The target was a YwqK family antitoxin from a toxin-antitoxin system of an unclassified Streptomyces.

Target sequence: MKVTNEPLRARTRLGLPDDADAFKEIRGLSAERQELDSMMNQVHRIDIDDPDVDMDMSHRMLYRSELFTGEVAEYQGGQMVCLDTYVDGIRNGSSQMWHPDGSLRLQGTVINGVASEEFLEWHPNGALKSRKFFDNEIYSLREETTWDEKGNAVRDWHRE

Starting minibinder sequence: EIDFEDYLVLSARKTEDGRLEVVSSEGEKIVVSTKAFIKALARNPPGRSVKLDEDHVVFKLFPKLRPERYYYEKFLSLLKAAANQ

A model of the two together, with the target as the first chain:
């Protein structure tokens, strides 16, 4: 009898083996919704392809020769594909990517330049692809679960 | 405090013409534009991991964690592709 890698339900307050339902709300952060939310909140945003984007000797982002605070977007064919938050030229805040159809591809948080806490990734068909949890003190992955496009768990790993 | 034994480390220095010379942990030298380097950092799943001392971009590398090694290799591949443009 072969033992399968099923997620442990009792270990997560939000978790069920079919976590797709618990994370569907996060998929509502489409590129279109993000553009609308930014307009309504008047967040300072620049295009990563702006010729005034540069970086200093410590690899901090500059805009017009000043450390940048705000959002930096990357567009492909007019479609937003990446959006990151910066404080004083260092990534700090939400980090998002989208599939070409505008649906959310990746969502996570960066603290002081380092991936922190939970990162979620979705297949193009909308099924959850991965859930990763990071320890921000040592730049290390602590937990990872991945699923195929049909929702079957492929990998369930944790650091010990 | 960073213990480099647990990380792959890239060094990156500006060249005289304003580009970046990047030296990989394996000693390979790659020269790219600042813009290409910034984009590669932004595209590095899971997000950009940058912990700097003066001359280093530190990637998460955990010898027992192949996913992080894979992401380091993807980043290096992005830089190599950009360098050929």
């Amino acid at each position: 009898m072969k033992v399968t890698n099923e997620p442990l339900r009792a270990r997560t307050r939000l978790g069920l083996p079919d976590d797709a339902d618990a994370f569907k709300e996060i998929r509502g952060l489409s590129a279109e919704r993000q553009e609308l939310d930014s307009m309504m909140n008047q967040v300072h945003r620049i295009d990563i392809d702006d010729p005034d984007v540069d970086m200093d000797m410590s690899h901090r982002m500059l805009y017009r020769s000043e450390l940048f605070t705000g959002e930096v977007a990357e567009y492909q064919g007019g479609q937003m594909v990446c959006l990151d938050t910066y404080v004083d030229g260092i990534r700090n805040g939400s980090s998002q990517m989208w599939h070409p159809d505008g649906s959310l591809r990746l969502q996570g948080t960066v603290i002081n330049g380092v991936a922190s806490e939970e990162f979620l990734e979705w297949h193009p068909n909308g099924a959850l692809k991965s859930r990763k949890f990071f320890d921000n003190e040592i730049y290390s992955l602590r937990e990872e679960t991945t699923w195929d496009e049909k929702g079957n768990a492929v990998r369930d790993w944790h650091r010990e | 405090e960073i213990d480099f034994e647990d990380y792959l480390v890239l060094s990156a220095r500006k060249t005289e013409d304003g580009r970046l010379e990047v030296v990989s942990s394996e000693g390979e030298k790659i020269v790219v534009s600042t813009k290409a380097f910034i984009k590669a950092l932004a595209r590095n799943p899971p997000g950009r991991s940058v912990k700097l001392d003066e001359d280093h971009v530190v990637f998460k590398l955990f010898p027992k964690l192949r996913p992080e090694r894979y992401y380091y290799e993807k980043f290096l591949s992005l830089l190599k592709a950009a360098a050929n443009q």

All structures and outcomes were computed predictions, and none was measured in the laboratory.

The first mutation to consider was Pro46Tyr, which was predicted to help binding and gave the new incumbent, or running best. In a binder loop, proline had rested against target Ala115, Phe119 and Phe134, whereas tyrosine lay against Lys132 and Phe134. Its broad ring plausibly suited this partly aromatic surface, although the whole pose also shifted. Binder Lys39, Pro45 and Pro67 gained contacts with target Glu74, Phe119 and Leu141, respectively, while binder Tyr7 lost its hydrogen bond to the target's Ile138 backbone.

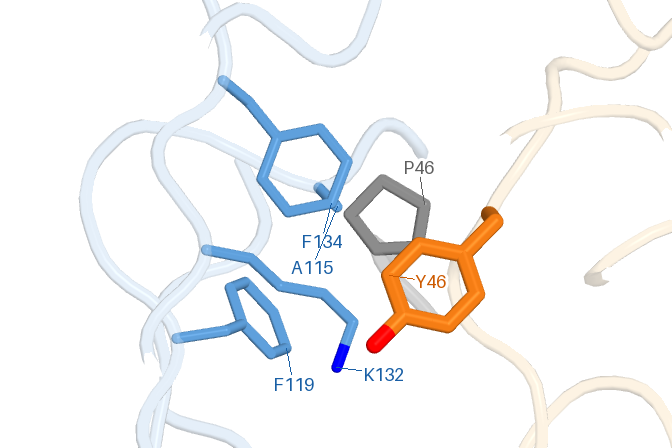
Pro46Tyr, with the old binder laid onto the new pose, showing the old side chain in gray, the new in orange, and target Ala115, Phe119, Lys132 and Phe134 in blue. Dashes in these pictures mark polar contacts in a single prediction; only those that persist from model to model count as bonds in the text.

Given Asp3Tyr, binding was expected to be essentially unaltered, and the incumbent stayed. Neither side chain at this loop position made lasting contact with the target.

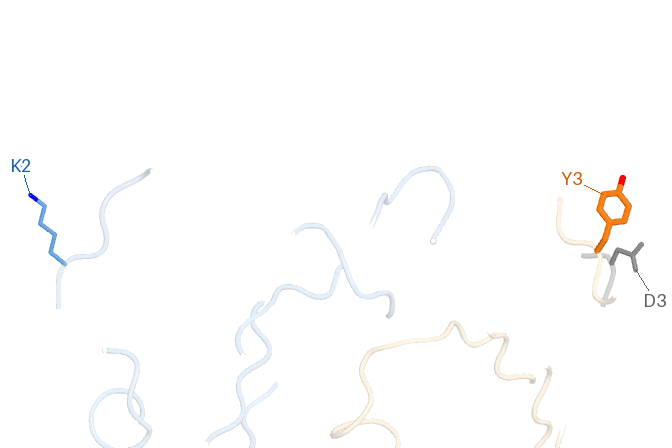
Asp3Tyr, shown with target Lys2.

The Asp3Gly variant was modelled to engage the target about as strongly as the incumbent and was not kept. Glycine also lacked a stable contact, suggesting that side-chain size mattered little here.

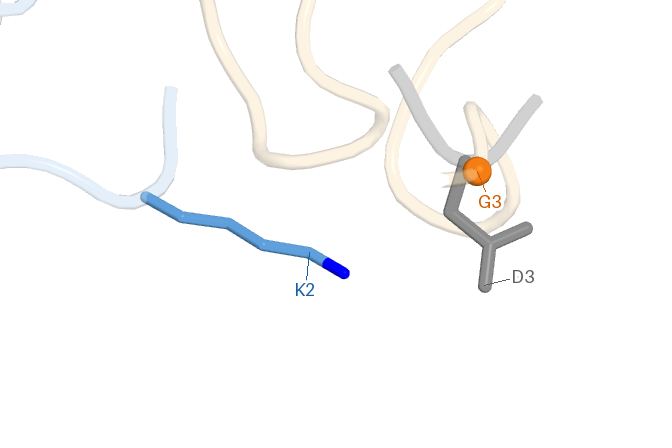
Asp3Gly, shown with target Lys2.

Next came Lys39Ala + Arg48Phe, which was predicted to hurt binding severely and was rejected. In the binder's first helix, Lys39 had lain against target Ile48 and Glu74 and formed a salt bridge with Asp49. Binder Arg48, on the fourth strand, had contacted target Val114 and Tyr139. The variant could not be placed reliably on the target, and the effects of the mutations could not be separated.

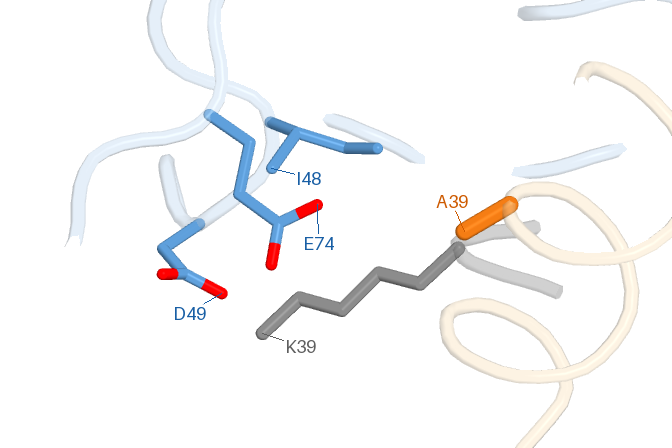
Lys39Ala, with the variant laid onto the earlier pose, beside target Ile48, Asp49 and Glu74.

With Lys39Leu + Lys51Asn, expected binding was greatly diminished, and the incumbent stood. The pose was again uncertain. Binder Lys51, in a loop, had only grazed target Ser58, so losing the charge of binder Lys39 was the likelier cause in both this variant and the previous one, although neither isolated it.

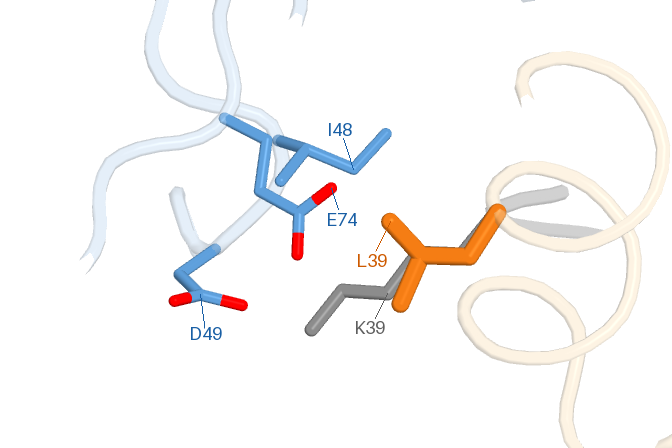
Lys39Leu, shown with target Ile48, Asp49 and Glu74.

The Asn44Gln variant roughly matched the incumbent in predicted binding and was set aside. Either amide in this loop only brushed target Arg91. A hydrogen bond from binder Tyr71 to target Glu144 disappeared without evident cost.

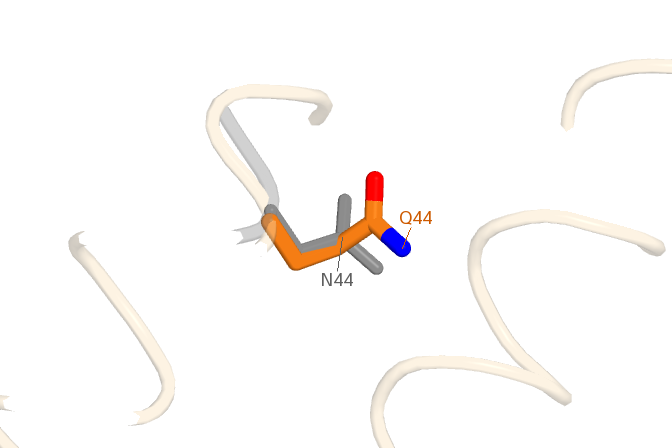
Asn44Gln, with no target residue near enough to draw.

As for Asp55Pro, it made little difference to computed binding and was not retained. The loop gave up a marginal contact with target Met57, which neighbouring binder His56 now met instead. Binder Glu68 also lost a salt bridge to target Arg159.

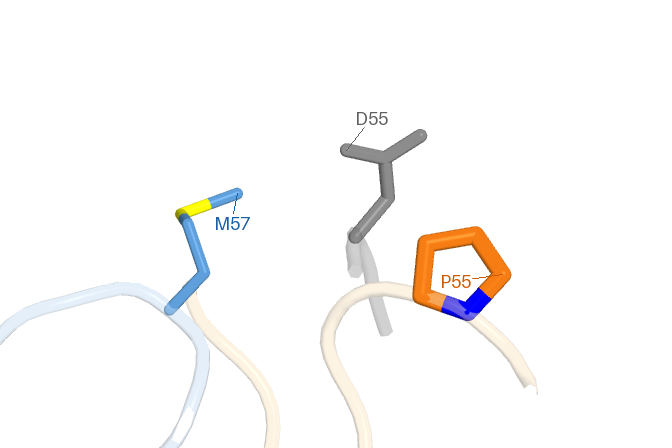
Asp55Pro, shown with target Met57.

Given Glu1Leu, expected binding was about the same, and the incumbent remained. The binder's first residue had no persistent target partner, whether acidic or hydrophobic.

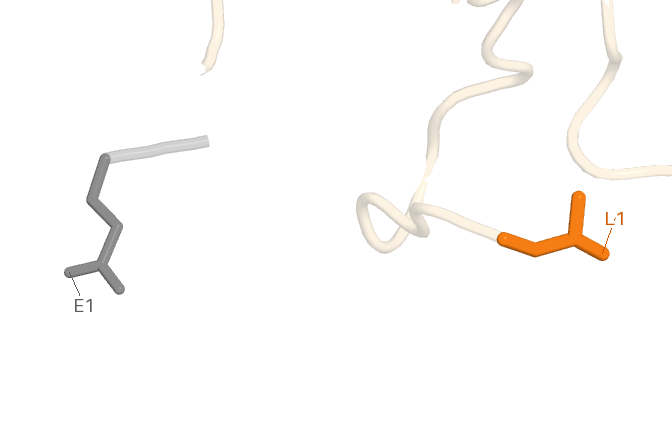
Glu1Leu, with the old binder laid onto the new pose and no target residue near enough to draw.

The Leu20Trp variant was predicted to engage the target far more strongly than the incumbent and replaced it. On the binder's second strand, leucine had reached only target Met55, while tryptophan spread across Met55, Asp56 and His59. Binder Leu41 also settled against that methionine. The large, flat indole probably covered this stretch of target strands more fully than a small branched side chain could.

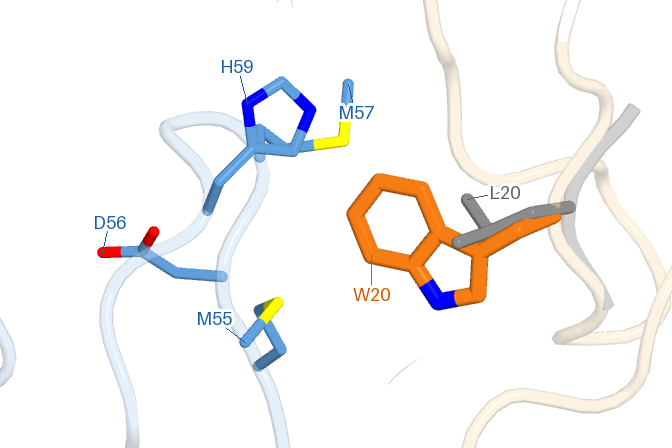
Leu20Trp, shown with target Met55, Asp56, Met57 and His59.

In the case of Arg66Asp, modelled binding hardly changed, and the mutation was dropped. The binder's loop arginine had sat near the similarly charged target Arg155, but aspartate scarcely reached that residue and formed no salt bridge. New hydrogen bonds from binder Lys51 and Tyr71 to target Ser58 and Lys132, respectively, brought no net advantage.

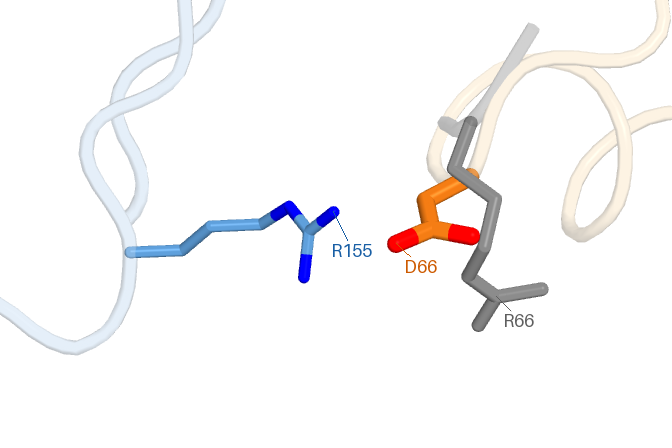
Arg66Asp, shown with target Arg155.

With Val57Thr, binding was expected to be diminished, so the incumbent was kept. Valine in this binder loop had leaned on target His59. Threonine, similar in shape but more polar, did not hold that contact here, which may have outweighed a new hydrogen bond between binder Lys51 and target Ser58.

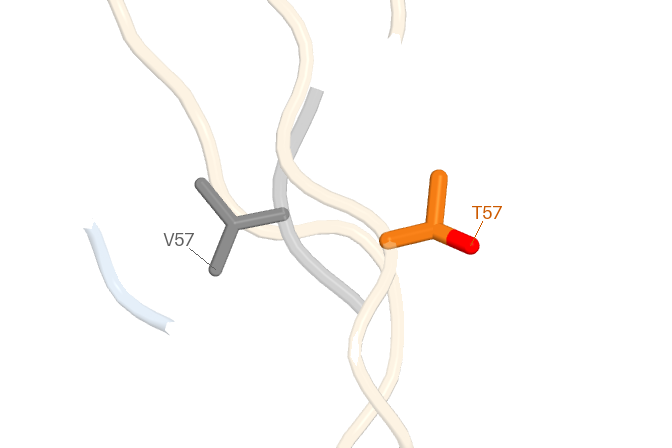
Val57Thr, with the old binder laid onto the new pose and no target residue near enough to draw.

The Val57Thr + Leu65Asp variant was computed to bind about as strongly as the incumbent and was not adopted. This time threonine kept the contact with target His59, and binder Lys51 again bonded to target Ser58. Binder Leu65, in a loop, had skimmed target Ser140, Trp157 and Arg159, whereas aspartate formed a salt bridge with Arg159. Comparison with Val57Thr alone suggested that the aspartate offset the threonine's cost.

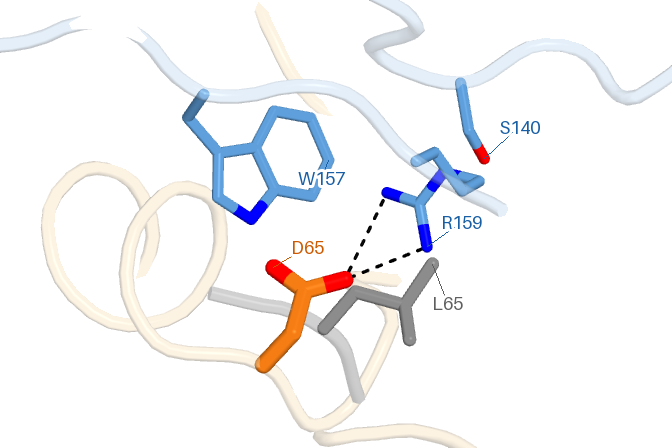
Leu65Asp, shown with target Ser140, Trp157 and Arg159.

Next came Ala42Glu + Glu68Thr, which was predicted to hurt binding greatly and was discarded. In the binder's first helix, Ala42 had lightly touched target Ile48, Asp84, Arg91 and Met97. Glutamate gained a hydrogen bond to target Tyr86 but brought its negative charge beside Glu74 and Asp84. In the second helix, binder Glu68 had rested on target Ser140 and Leu141, hydrogen bonding to the serine and the leucine backbone, and threonine kept none of this. Repulsion, lost contact or both could have been responsible. Elsewhere, binder Lys35 and Arg43 gained contacts, while binder Tyr46 lost one with target Phe119.

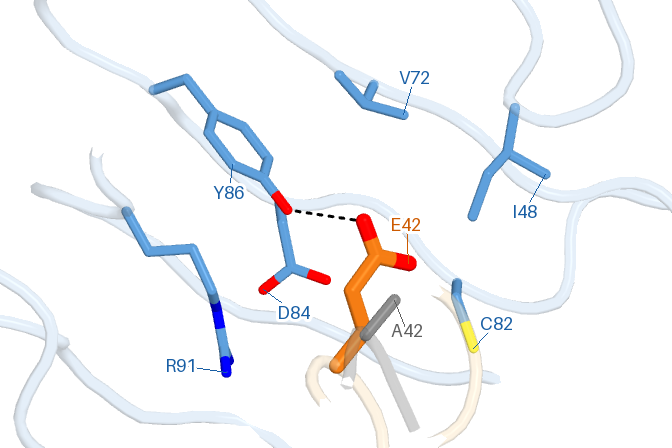
Ala42Glu, shown with target Ile48, Val72, Cys82, Asp84, Tyr86 and Arg91.

Given Glu68Gln + Tyr71Leu, expected binding was largely unaltered, and the incumbent stayed. Glutamine gave up the glutamate's hydrogen bonds but remained against target Leu141. Further along the helix, binder Tyr71 had contacted target Lys132 and hydrogen bonded to Glu144, whereas leucine only grazed Lys132. These hydrogen bonds therefore appeared dispensable.

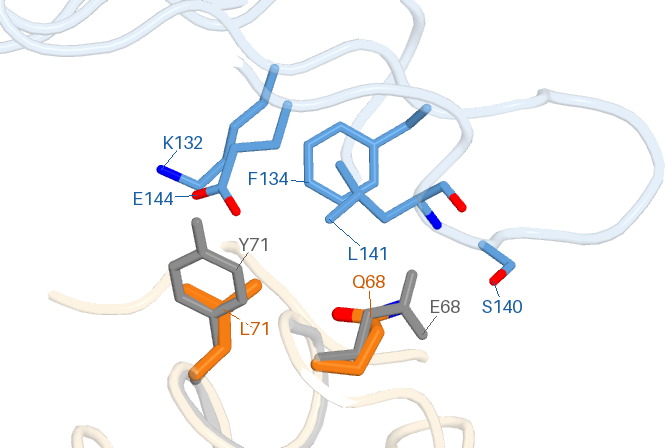
Glu68Gln + Tyr71Leu, shown with target Lys132, Phe134, Ser140, Leu141 and Glu144.

The Lys14Arg + Tyr70Glu variant was modelled to engage the target more strongly and became the incumbent. On the binder's first strand, arginine preserved the lysine's salt bridge to target Asp54, adding a hydrogen bond to the Met55 backbone and contact with Met57. In the second helix, glutamate replaced an unengaged tyrosine and formed a salt bridge with target Arg155. Binder Tyr71 also met target Leu141, and the backbone of binder Asn44 bonded to target Arg91. Both new side chains complemented nearby charges, but neither could be credited alone.

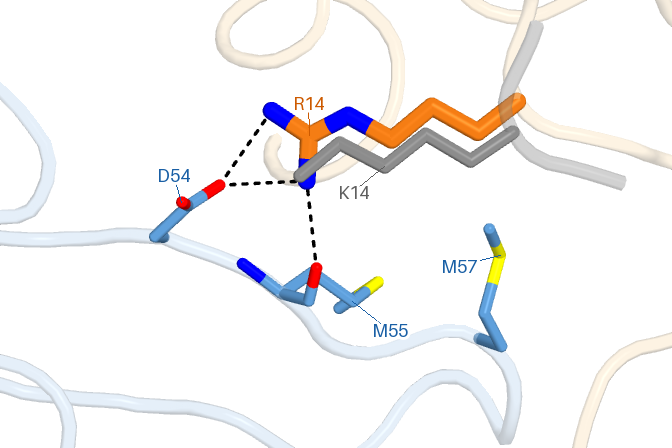
Lys14Arg, shown with target Asp54, Met55 and Met57.

As for Ile38Met + Val57Thr, it was predicted to help binding, and both mutations were carried forward. In the first helix, methionine retained the isoleucine's contacts with target Ile48, Asp54, Met55 and Met61 and also reached Val53, perhaps through its greater length and flexibility. Binder Lys35 gained a hydrogen bond to that valine's backbone, while binder Asn44 lost its bond to target Arg91. Neither valine nor threonine at binder position 57 now held a target contact, so threonine may have had less to cost than before, although its effect was not isolated.

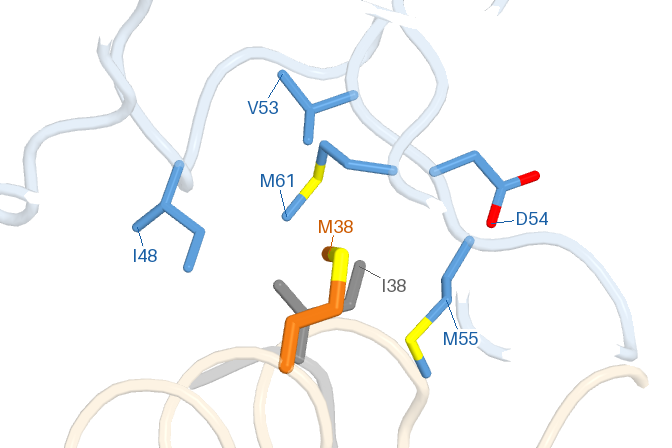
Ile38Met, shown with target Ile48, Val53, Asp54, Met55 and Met61.

With Pro45Glu + His56Phe, expected binding was greatly diminished, and both loop mutations were rejected. Glutamate kept the proline's contact with target Phe119, reached Phe134 and formed a salt bridge with Lys132, but it also approached the acidic Glu121. Phenylalanine lost the histidine's contact with target Met57. Binder Tyr46, Val58 and Tyr71 parted from target Phe119, Ser58 and Phe134, respectively. Repulsion, a less rigid loop and the lost packing might all have contributed.

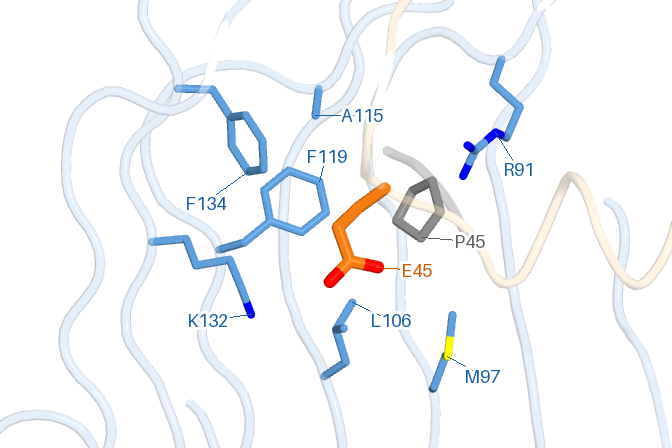
Pro45Glu, shown with target Arg91, Met97, Leu106, Ala115, Phe119, Lys132 and Phe134.

The best design overall carried Lys14Arg + Leu20Trp + Ile38Met + Pro46Tyr + Val57Thr + Tyr70Glu. Its predicted binding was far better than that of the start, and its interface was modelled with confidence.

Final sequence: EIDFEDYLVLSARRTEDGRWEVVSSEGEKIVVSTKAFMKALARNPYGRSVKLDEDHTVFKLFPKLRPEREYYEKFLSLLKAAANQ

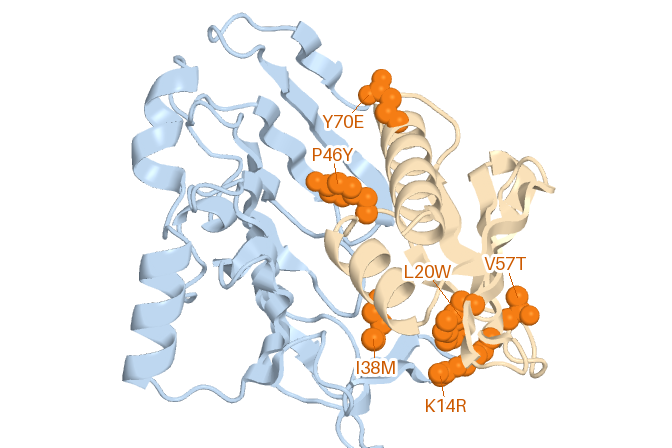
The final complex, with the target in pale blue, the binder in pale orange and side chains that differ from the start as orange spheres.

Taken together, the predictions favored aromatic side chains at binder positions 20 and 46, the sites where single mutations helped: tryptophan over target Met55, Asp56 and His59, and tyrosine against target Phe119, Lys132 and Phe134. Paired mutations gave less direct support to methionine at binder position 38, beside target Ile48, Val53 and Met61. They likewise favored complementary charges, with binder Arg14, Lys39 and Glu70 facing target Asp54, Asp49 and Arg155, respectively. The changes tried at binder positions 1, 3, 44, 55 and 66 mattered little.

On the evidence of paired mutations, the predictions also favored keeping binder Pro45 and His56, along with a side chain at position 68 long enough to reach target Leu141. They weighed against removing the positive charge of binder Lys39 and against placing acids at binder positions 42 and 45, near the target's own carboxylates.